Target, a FabA-like domain protein from Lactobacillus: MNIKLFVNQNKAVDQVTINAAEIKQLTGNQSPLSLLDQVLEIDPGKSLVGLKNVSANESYFAGHFPGNPVMPGVLIIQTGIEAVQVLNGAKWHGKLSEIKKARFRKMVKPGDQLEIKISKKDSEIYEAKAMLNDDVACSVELLFS

Starting design, a 63-residue minibinder: MTEEEIKKARKESQKLIDALEKAGANTENFKELTEIFIKAAKSAEEFLKAFFNDDPDVDITND

Predicted complex (target, then binder):
């Protein structure tokens, strides 16, 4: 299973991307619990920037909440977990063991685009941030064993 | 959290799990994530605000 591992050196023109089908192959996840849509940047073993487009037609909105659709915070975290799996590759077998320092600051609604930023802090700890434009909607530390 | 609060957290989170299963999801790993999320929260109120993200400005801290 191959990941595009290099960033385009001409950052003013092009970006390296990993598409949704490649993400599904890397994570082993399937719809509707394959949420990360695209990887824009990846620095292997260090960091990743990805995208989640929040669609009005996503399956979880029908049950949460009729007339007031909000992306559940747990699904924002699930998107971050998918991004960590992509960062580490398909052969990585880390399993989430803890969530720390979880902060939720903005509701996420249909039409929003989340930028998912992952930074590896040490061998077991990853910082995940979900950005709405320049604002942090959600941040968390994810611990894998 | 107390056992009563954990029971409430599980009951309310099951609603989202049920919706995902109706949509065809395999929720085995998602249920594990939900339990980790429950363990991180100090109260059912704190858990529900974060889990559903429908009342922001909530922090879940383990300390």
């Amino acid at each position: 299973m191959n990941i595009k591992l290099f960033v385009n050196q001409n950052k003013a023109v092009d970006q390296v991307t990993i598409n949704a089908a490649e993400i599904k192959q890397l994570t082993g996840n399937q719809s509707p619990l394959s949420l990360l849509d695209q990887v824009l940047e990846i620095d292997p073993g260090k960091s990743l920037v990805g995208l989640k487009n929040v669609s009005a037609n996503e399956s979880y909105f029908a049950g949460h909440f009729p007339g007031n659709p909000v992306m559940p915070g747990v699904l924002i975290i699930q998107t971050g977990i998918e991004a960590v799996q992509v960062l580490n590759g398909a052969k990585w077998h880390g399993k989430l063991s803890e969530i720390k320092k979880a902060r939720f600051r903005k509701m996420v609604k249909p039409g929003d685009q989340l930028e998912i930023k992952i930074s590896k802090k040490d061998s077991e700890i990853y910082e995940a941030k979900a950005m709405l434009n320049d604002d942090v909607a959600c941040s968390v530390e994810l611990l894998f064993s | 959290m107390t056992e009563e609060e954990i029971k409430k957290a599980r009951k309310e989170s099951q609603k989202l799990i049920d919706a995902l299963e109706k949509a065809g999801a395999n929720t085995e790993n998602f249920k594990e994530l939900t339990e980790i999320f429950i363990k991180a929260a100090k109260s059912a109120e704190e858990f529900l605000k974060a889990f559903f993200n429908d009342d922001p400005d909530v922090d879940i801290t383990n300390d």

The site combines a hydrophobic helical patch on the target (Val74, Leu75, Ile77), a strand running into a loop (Lys95 to Met107), and a loop bearing His64 and Phe65. The binder meets it with three helices and a tail. All structures and binding effects here are computed, not measured.

## Round 1

Is K7E/N26D/F51Y a predicted gain, loss or neutral change for binding, relative to the starting design?

Result: A gain, making this the working design. In helix 3, Tyr51 keeps phenylalanine's packing on target Val74 and its backbone hydrogen bonds to Gly73 and Val74. Positions 7 and 26 make little or no contact. Elsewhere, binder Ala40 reaches target Ile99 and Asp57 forms a salt bridge with target Arg105, but no single change can take the credit.

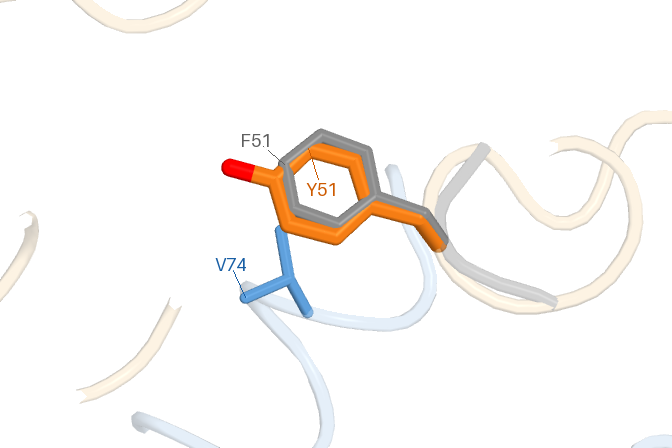
F51Y beside target Val74, with the old side chain gray, the new one orange and target residues blue. Throughout, dashed lines are the polar contacts of just the one model drawn; some don't hold up in repeat predictions, and the text doesn't count them.

## Round 2

Does Y51F/F52H/D54E give better predicted affinity than the working design?

Result: No, poorer affinity. Phe51 lacks the backbone bond to target Val74, and the more polar His52 trades target His64 for Phe65. Glu54, in the tail, also reaches Phe65, evidently without compensating.

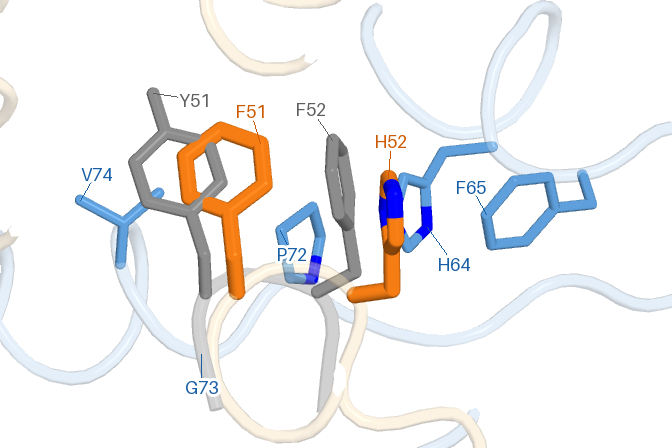
F52H and Y51F near target His64, Phe65 and Val74.

## Round 3

Is my colleague right that E32Q/F52E should bind more poorly than the working design?

Result: Yes, the prediction agrees. Neutral Gln32 in helix 2 loses the salt bridge to target Lys95, while Glu52 abandons the packing on target His64. Either loss could matter.

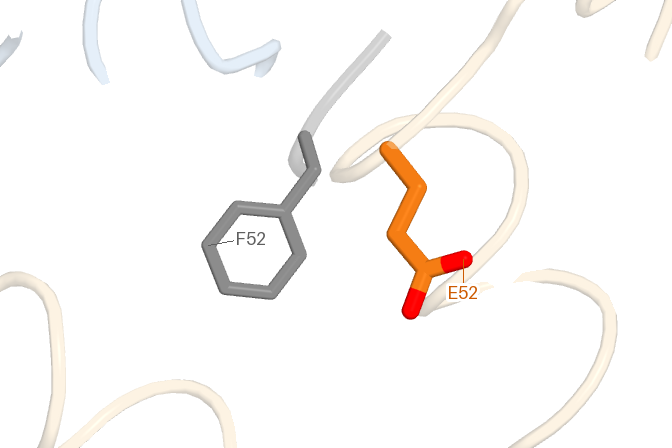
F52E, with the old binder laid onto the new pose and no target residue close enough to draw.

## Round 4

Would you label F37L/A50G a predicted gain, loss or neutral change?

Result: A gain, and both changes carry forward. Leu37 in helix 2 keeps target Val74, Ile77 and Ile99 but releases Phe104, which Gly50 only grazes. Binder Ile60 now packs on Phe104, so the smaller residues may let the tail settle.

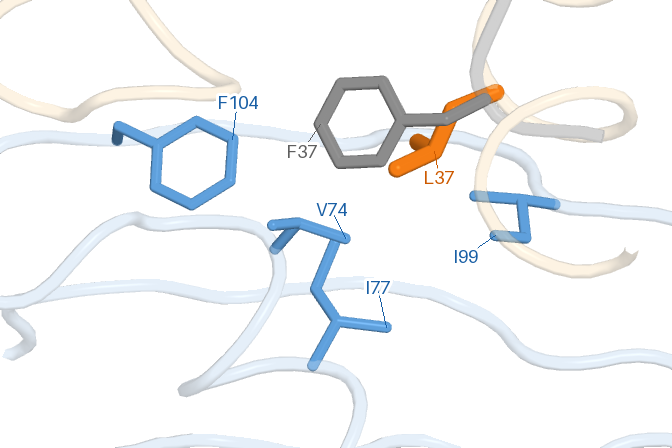
F37L among target Val74, Ile77, Ile99 and Phe104.

## Round 5

Does A40L/Y51W/D54E improve on the working design's predicted affinity?

Result: No, it is far poorer. Leu40 gains packing on target Ile99 and Glu54 on Phe65, but Trp51 loses the backbone bond to target Val74. Its larger ring may fit badly here.

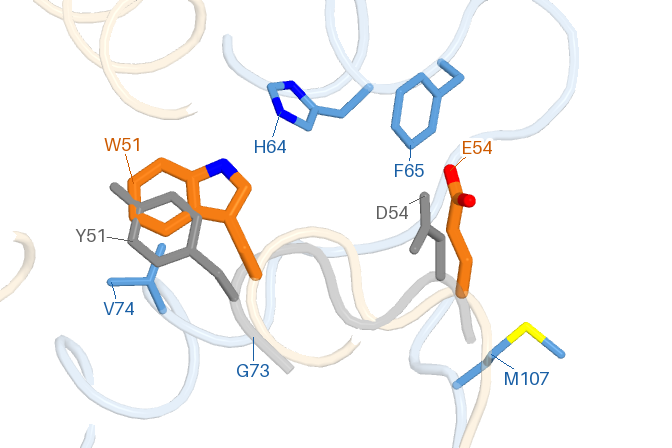
Y51W and D54E near target Phe65, Gly73 and Val74.

## Round 6

My colleague expects A19L/F30L/A41S to bind more poorly than the working design; do you agree?

Result: No, it is predicted to bind more strongly and becomes the working design. In helix 1, Leu19 reaches target Tyr60 and Gly63, where alanine made no steady contact. Leu30 keeps target Val74 and Leu75 while releasing Leu33, and Ser41 has no lasting partner. Binder Leu20 adds target Tyr60 and Leu75, suggesting a snugger hydrophobic fit.

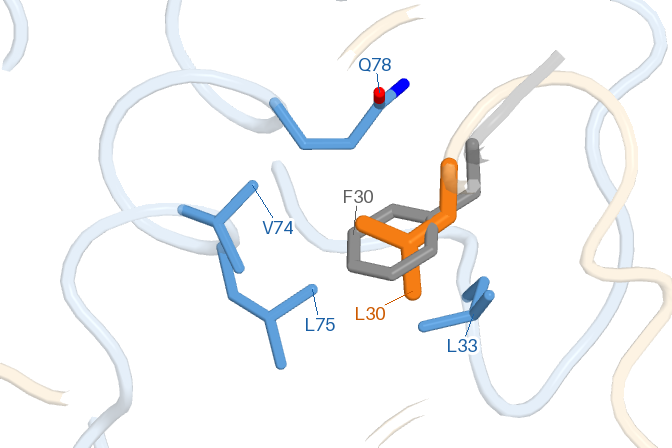
F30L among target Leu33, Val74, Leu75 and Gln78.

## Round 7

Is P56W/D57L a gain, a loss or neutral for modelled binding?

Result: A loss. In the tail, Pro56 lies against the target from Phe104 to Met107, whereas Trp56 holds only Met107. Leu57 keeps its backbone bond to target Phe104. Proline's rigid ring probably helps shape this stretch.

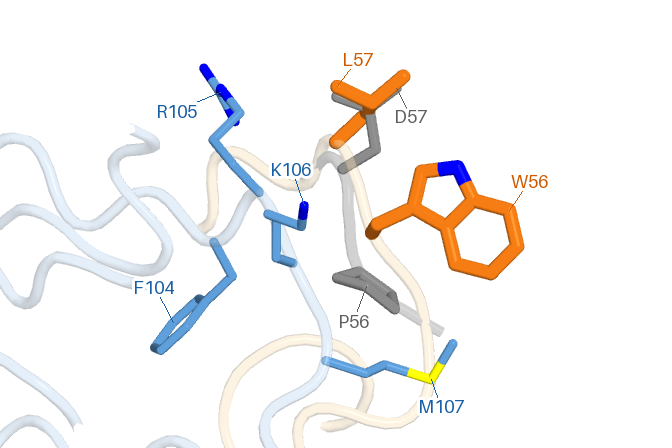
P56W and D57L along target Phe104 to Met107.

## Round 8

Does Y51M/V58E raise predicted affinity above that of the working design?

Result: No, it falls steeply. Met51 preserves tyrosine's contacts, but Glu58 loses valine's packing on target Phe104 and its bond to Arg105. A carboxylate is a poor partner for that ring, which may explain the drop.

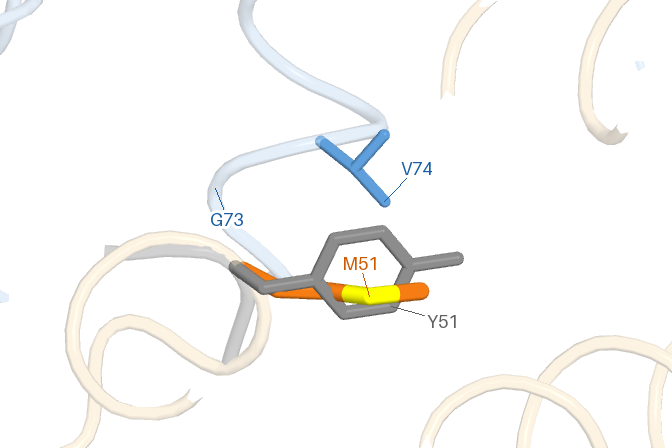
Y51M beside target Gly73 and Val74.

## Round 9

Is N29T/G50V/I60Y likely to bind more poorly than the working design, as my colleague thinks?

Result: Yes, far more poorly in the prediction. Position 29 makes little contact either way. Val50 packs on target Phe104, while Tyr60 and Val58 in the binder's tail both lose that ring. Added bulk may be displacing the tail.

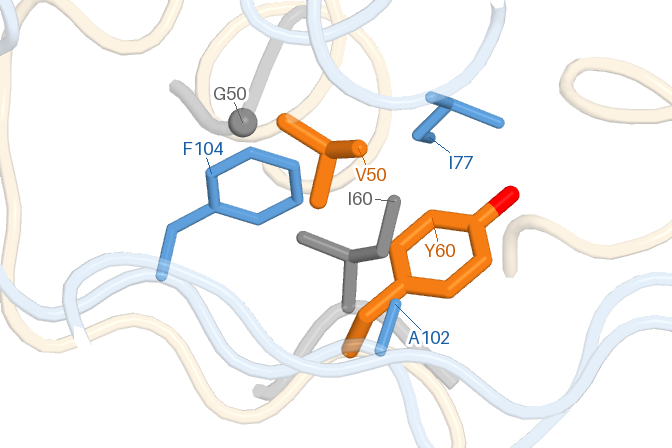
G50V and I60Y near target Ile77, Ala102 and Phe104.

## Round 10

How would you class L19F/L33V/D57S for predicted binding: gain, loss or neutral?

Result: A loss. Phe19 adds target Ala62, but the shorter Val33 in helix 2 gives up target Val74, Ile77 and Gln78, keeping only Ile81. Ser57 loses the backbone bond to target Phe104. The interface appears loosened in two places.

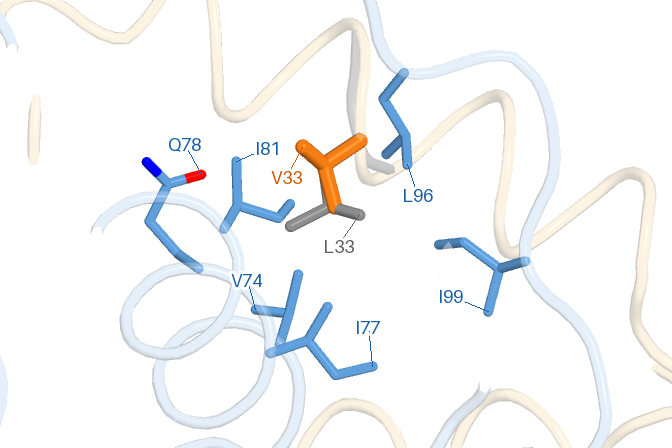
L33V near target Val74, Ile77, Gln78 and Ile81.

## Round 11

Does L16Y/N53Y offer better computed affinity than the working design?

Result: No, much poorer. Tyr16 in helix 1 adds target His64 and a hydrogen bond to Tyr60, and Tyr53 makes extensive contacts around target Phe104 and Lys106. Yet binder Leu19 loses both its partners, so the new rings may be shifting helix 1.

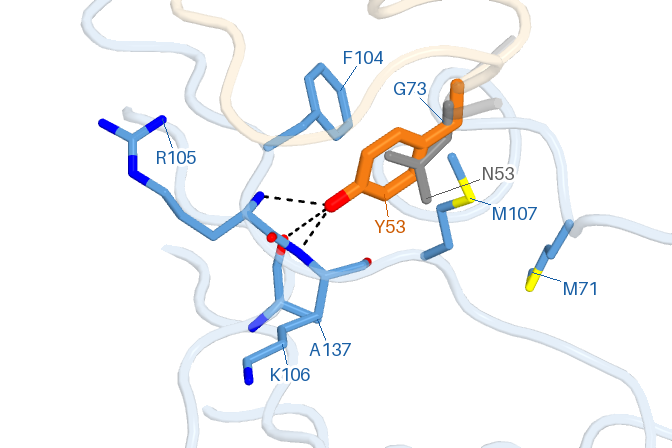
N53Y near target Gly73, Phe104, Lys106 and Ala137.

## Round 12

My colleague predicts weaker binding for G50I/Y51K/P56S than for the working design; what is your opinion?

Result: Your colleague is right, and the predicted drop is large. Ile50 reaches target Phe104, but charged Lys51 leaves the hydrophobic Val74. Ser56 sheds proline's packing, and neighbouring Asp57 loses its backbone bond to target Phe104.

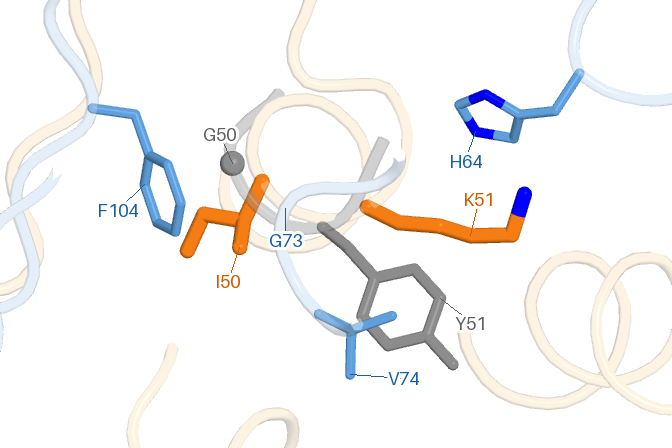
Y51K and G50I near target His64, Val74 and Phe104.

## Round 13

Is A25G/N53R/D54T a gain, a loss or neutral in predicted binding?

Result: About neutral, so the working design stays. Arg53 keeps the bond to target Lys106 and adds broad packing, while Thr54 retains target Phe65. Gly25, in a loop, largely releases target Pro32 and Leu33, and binder Pro56 and Asp57 lose contacts. These effects may cancel.

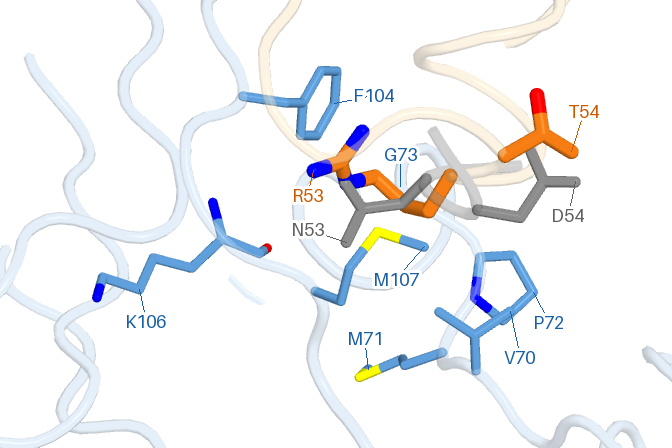
N53R and D54T near target Val70, Phe104, Lys106 and Met107.

## Round 14

Does L37F/D63E bring better predicted affinity than the working design has?

Result: No, poorer affinity. Phe37 regains target Phe104, but the terminal Glu63 loses aspartate's hydrogen bond and packing with target Lys101. Crowding by the ring or a looser tail could be responsible.

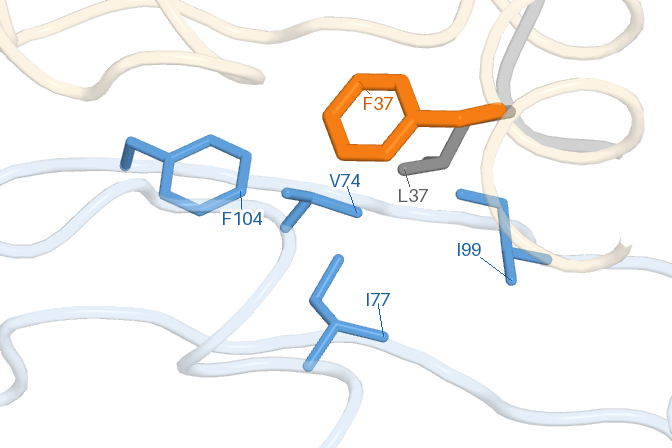
L37F among target Val74, Ile77, Ile99 and Phe104.

## Round 15

Should E28K/G50A/Y51F bind more poorly than the working design, as my colleague suspects?

Result: Yes, weaker binding is predicted. Position 28 stays clear of the target, Phe51 matches tyrosine's contacts, and Ala50 adds target Gly73 and Phe104. Binder Leu20 loses target Leu75, but the contacts offer no clear explanation.

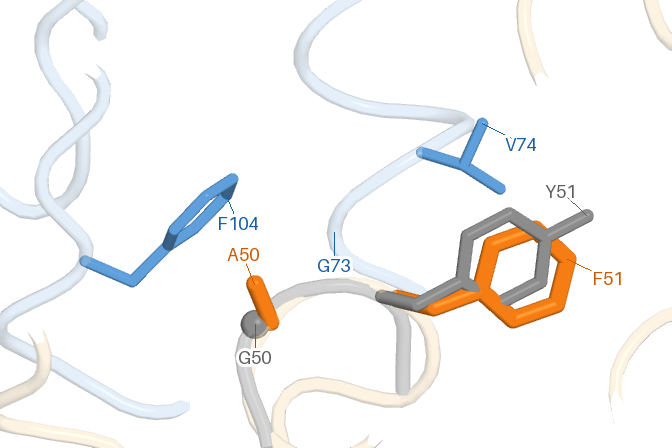
Y51F and G50A beside target Gly73, Val74 and Phe104.

## Round 16

Would you call L20Y/L30V/F52V a predicted gain, loss or neutral change?

Result: A large loss. Tyr20 releases target Tyr60, Val30 no longer packs on target Val74 and Leu75, and Val52 leaves target His64 and Phe65. Both valines are probably too short for these surfaces.

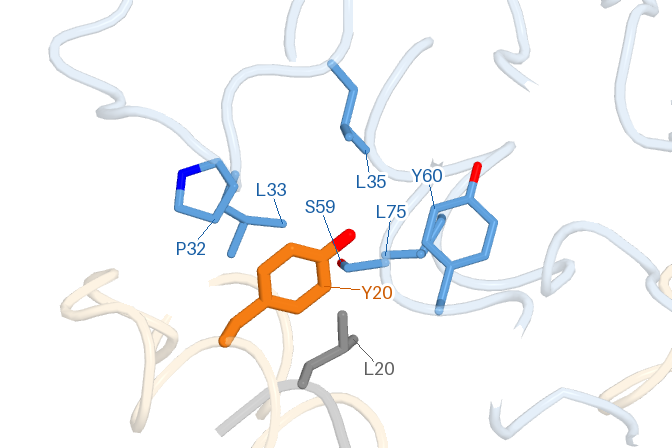
L20Y near target Leu33, Tyr60 and Leu75.

## What this target wants

The best design comes from round 6 and carries K7E/A19L/N26D/F30L/F37L/A41S/A50G/F51Y. It is predicted to bind far better than the start, with a confidently modelled interface.

Final design: MTEEEIEKARKESQKLIDLLEKAGADTENLKELTEILIKASKSAEEFLKGYFNDDPDVDITND

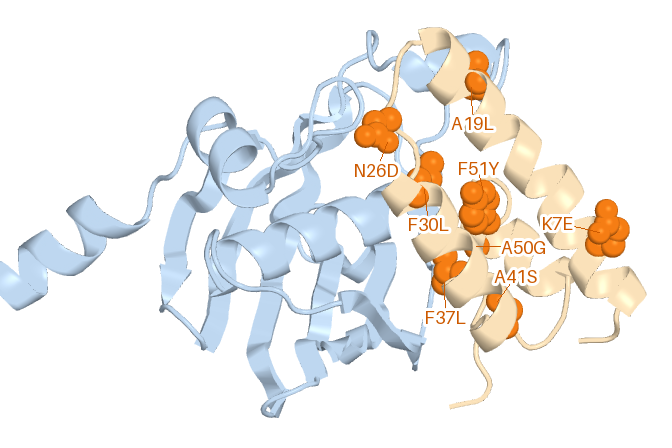
The final complex, with the target pale blue, the binder pale orange and side chains that differ from the start as orange spheres.

Because changes come in groups, preferences at single positions are inferences. The predictions favor leucines at binder positions 16, 19, 20, 30, 33 and 37, covering target Tyr60, Pro72 and the patch around Val74, with Ile36 against the strand. In helix 3 they favor tiny Gly50, then Tyr51 on target Val74 and aromatic Phe52 on His64 and Phe65.

In the tail, they favor rigid Pro56 and hydrophobic Val58 and Ile60 around target Phe104, backbone hydrogen bonds to Phe104 and Ala102, and acidic Asp59 and Asp63 beside Arg105 and Lys101.

They disfavor variants with any side chain at position 50, charge at 51, 52 or 58, valine at 30 or 33, or aromatic rings in place of the interface leucines, even when those variants add contacts.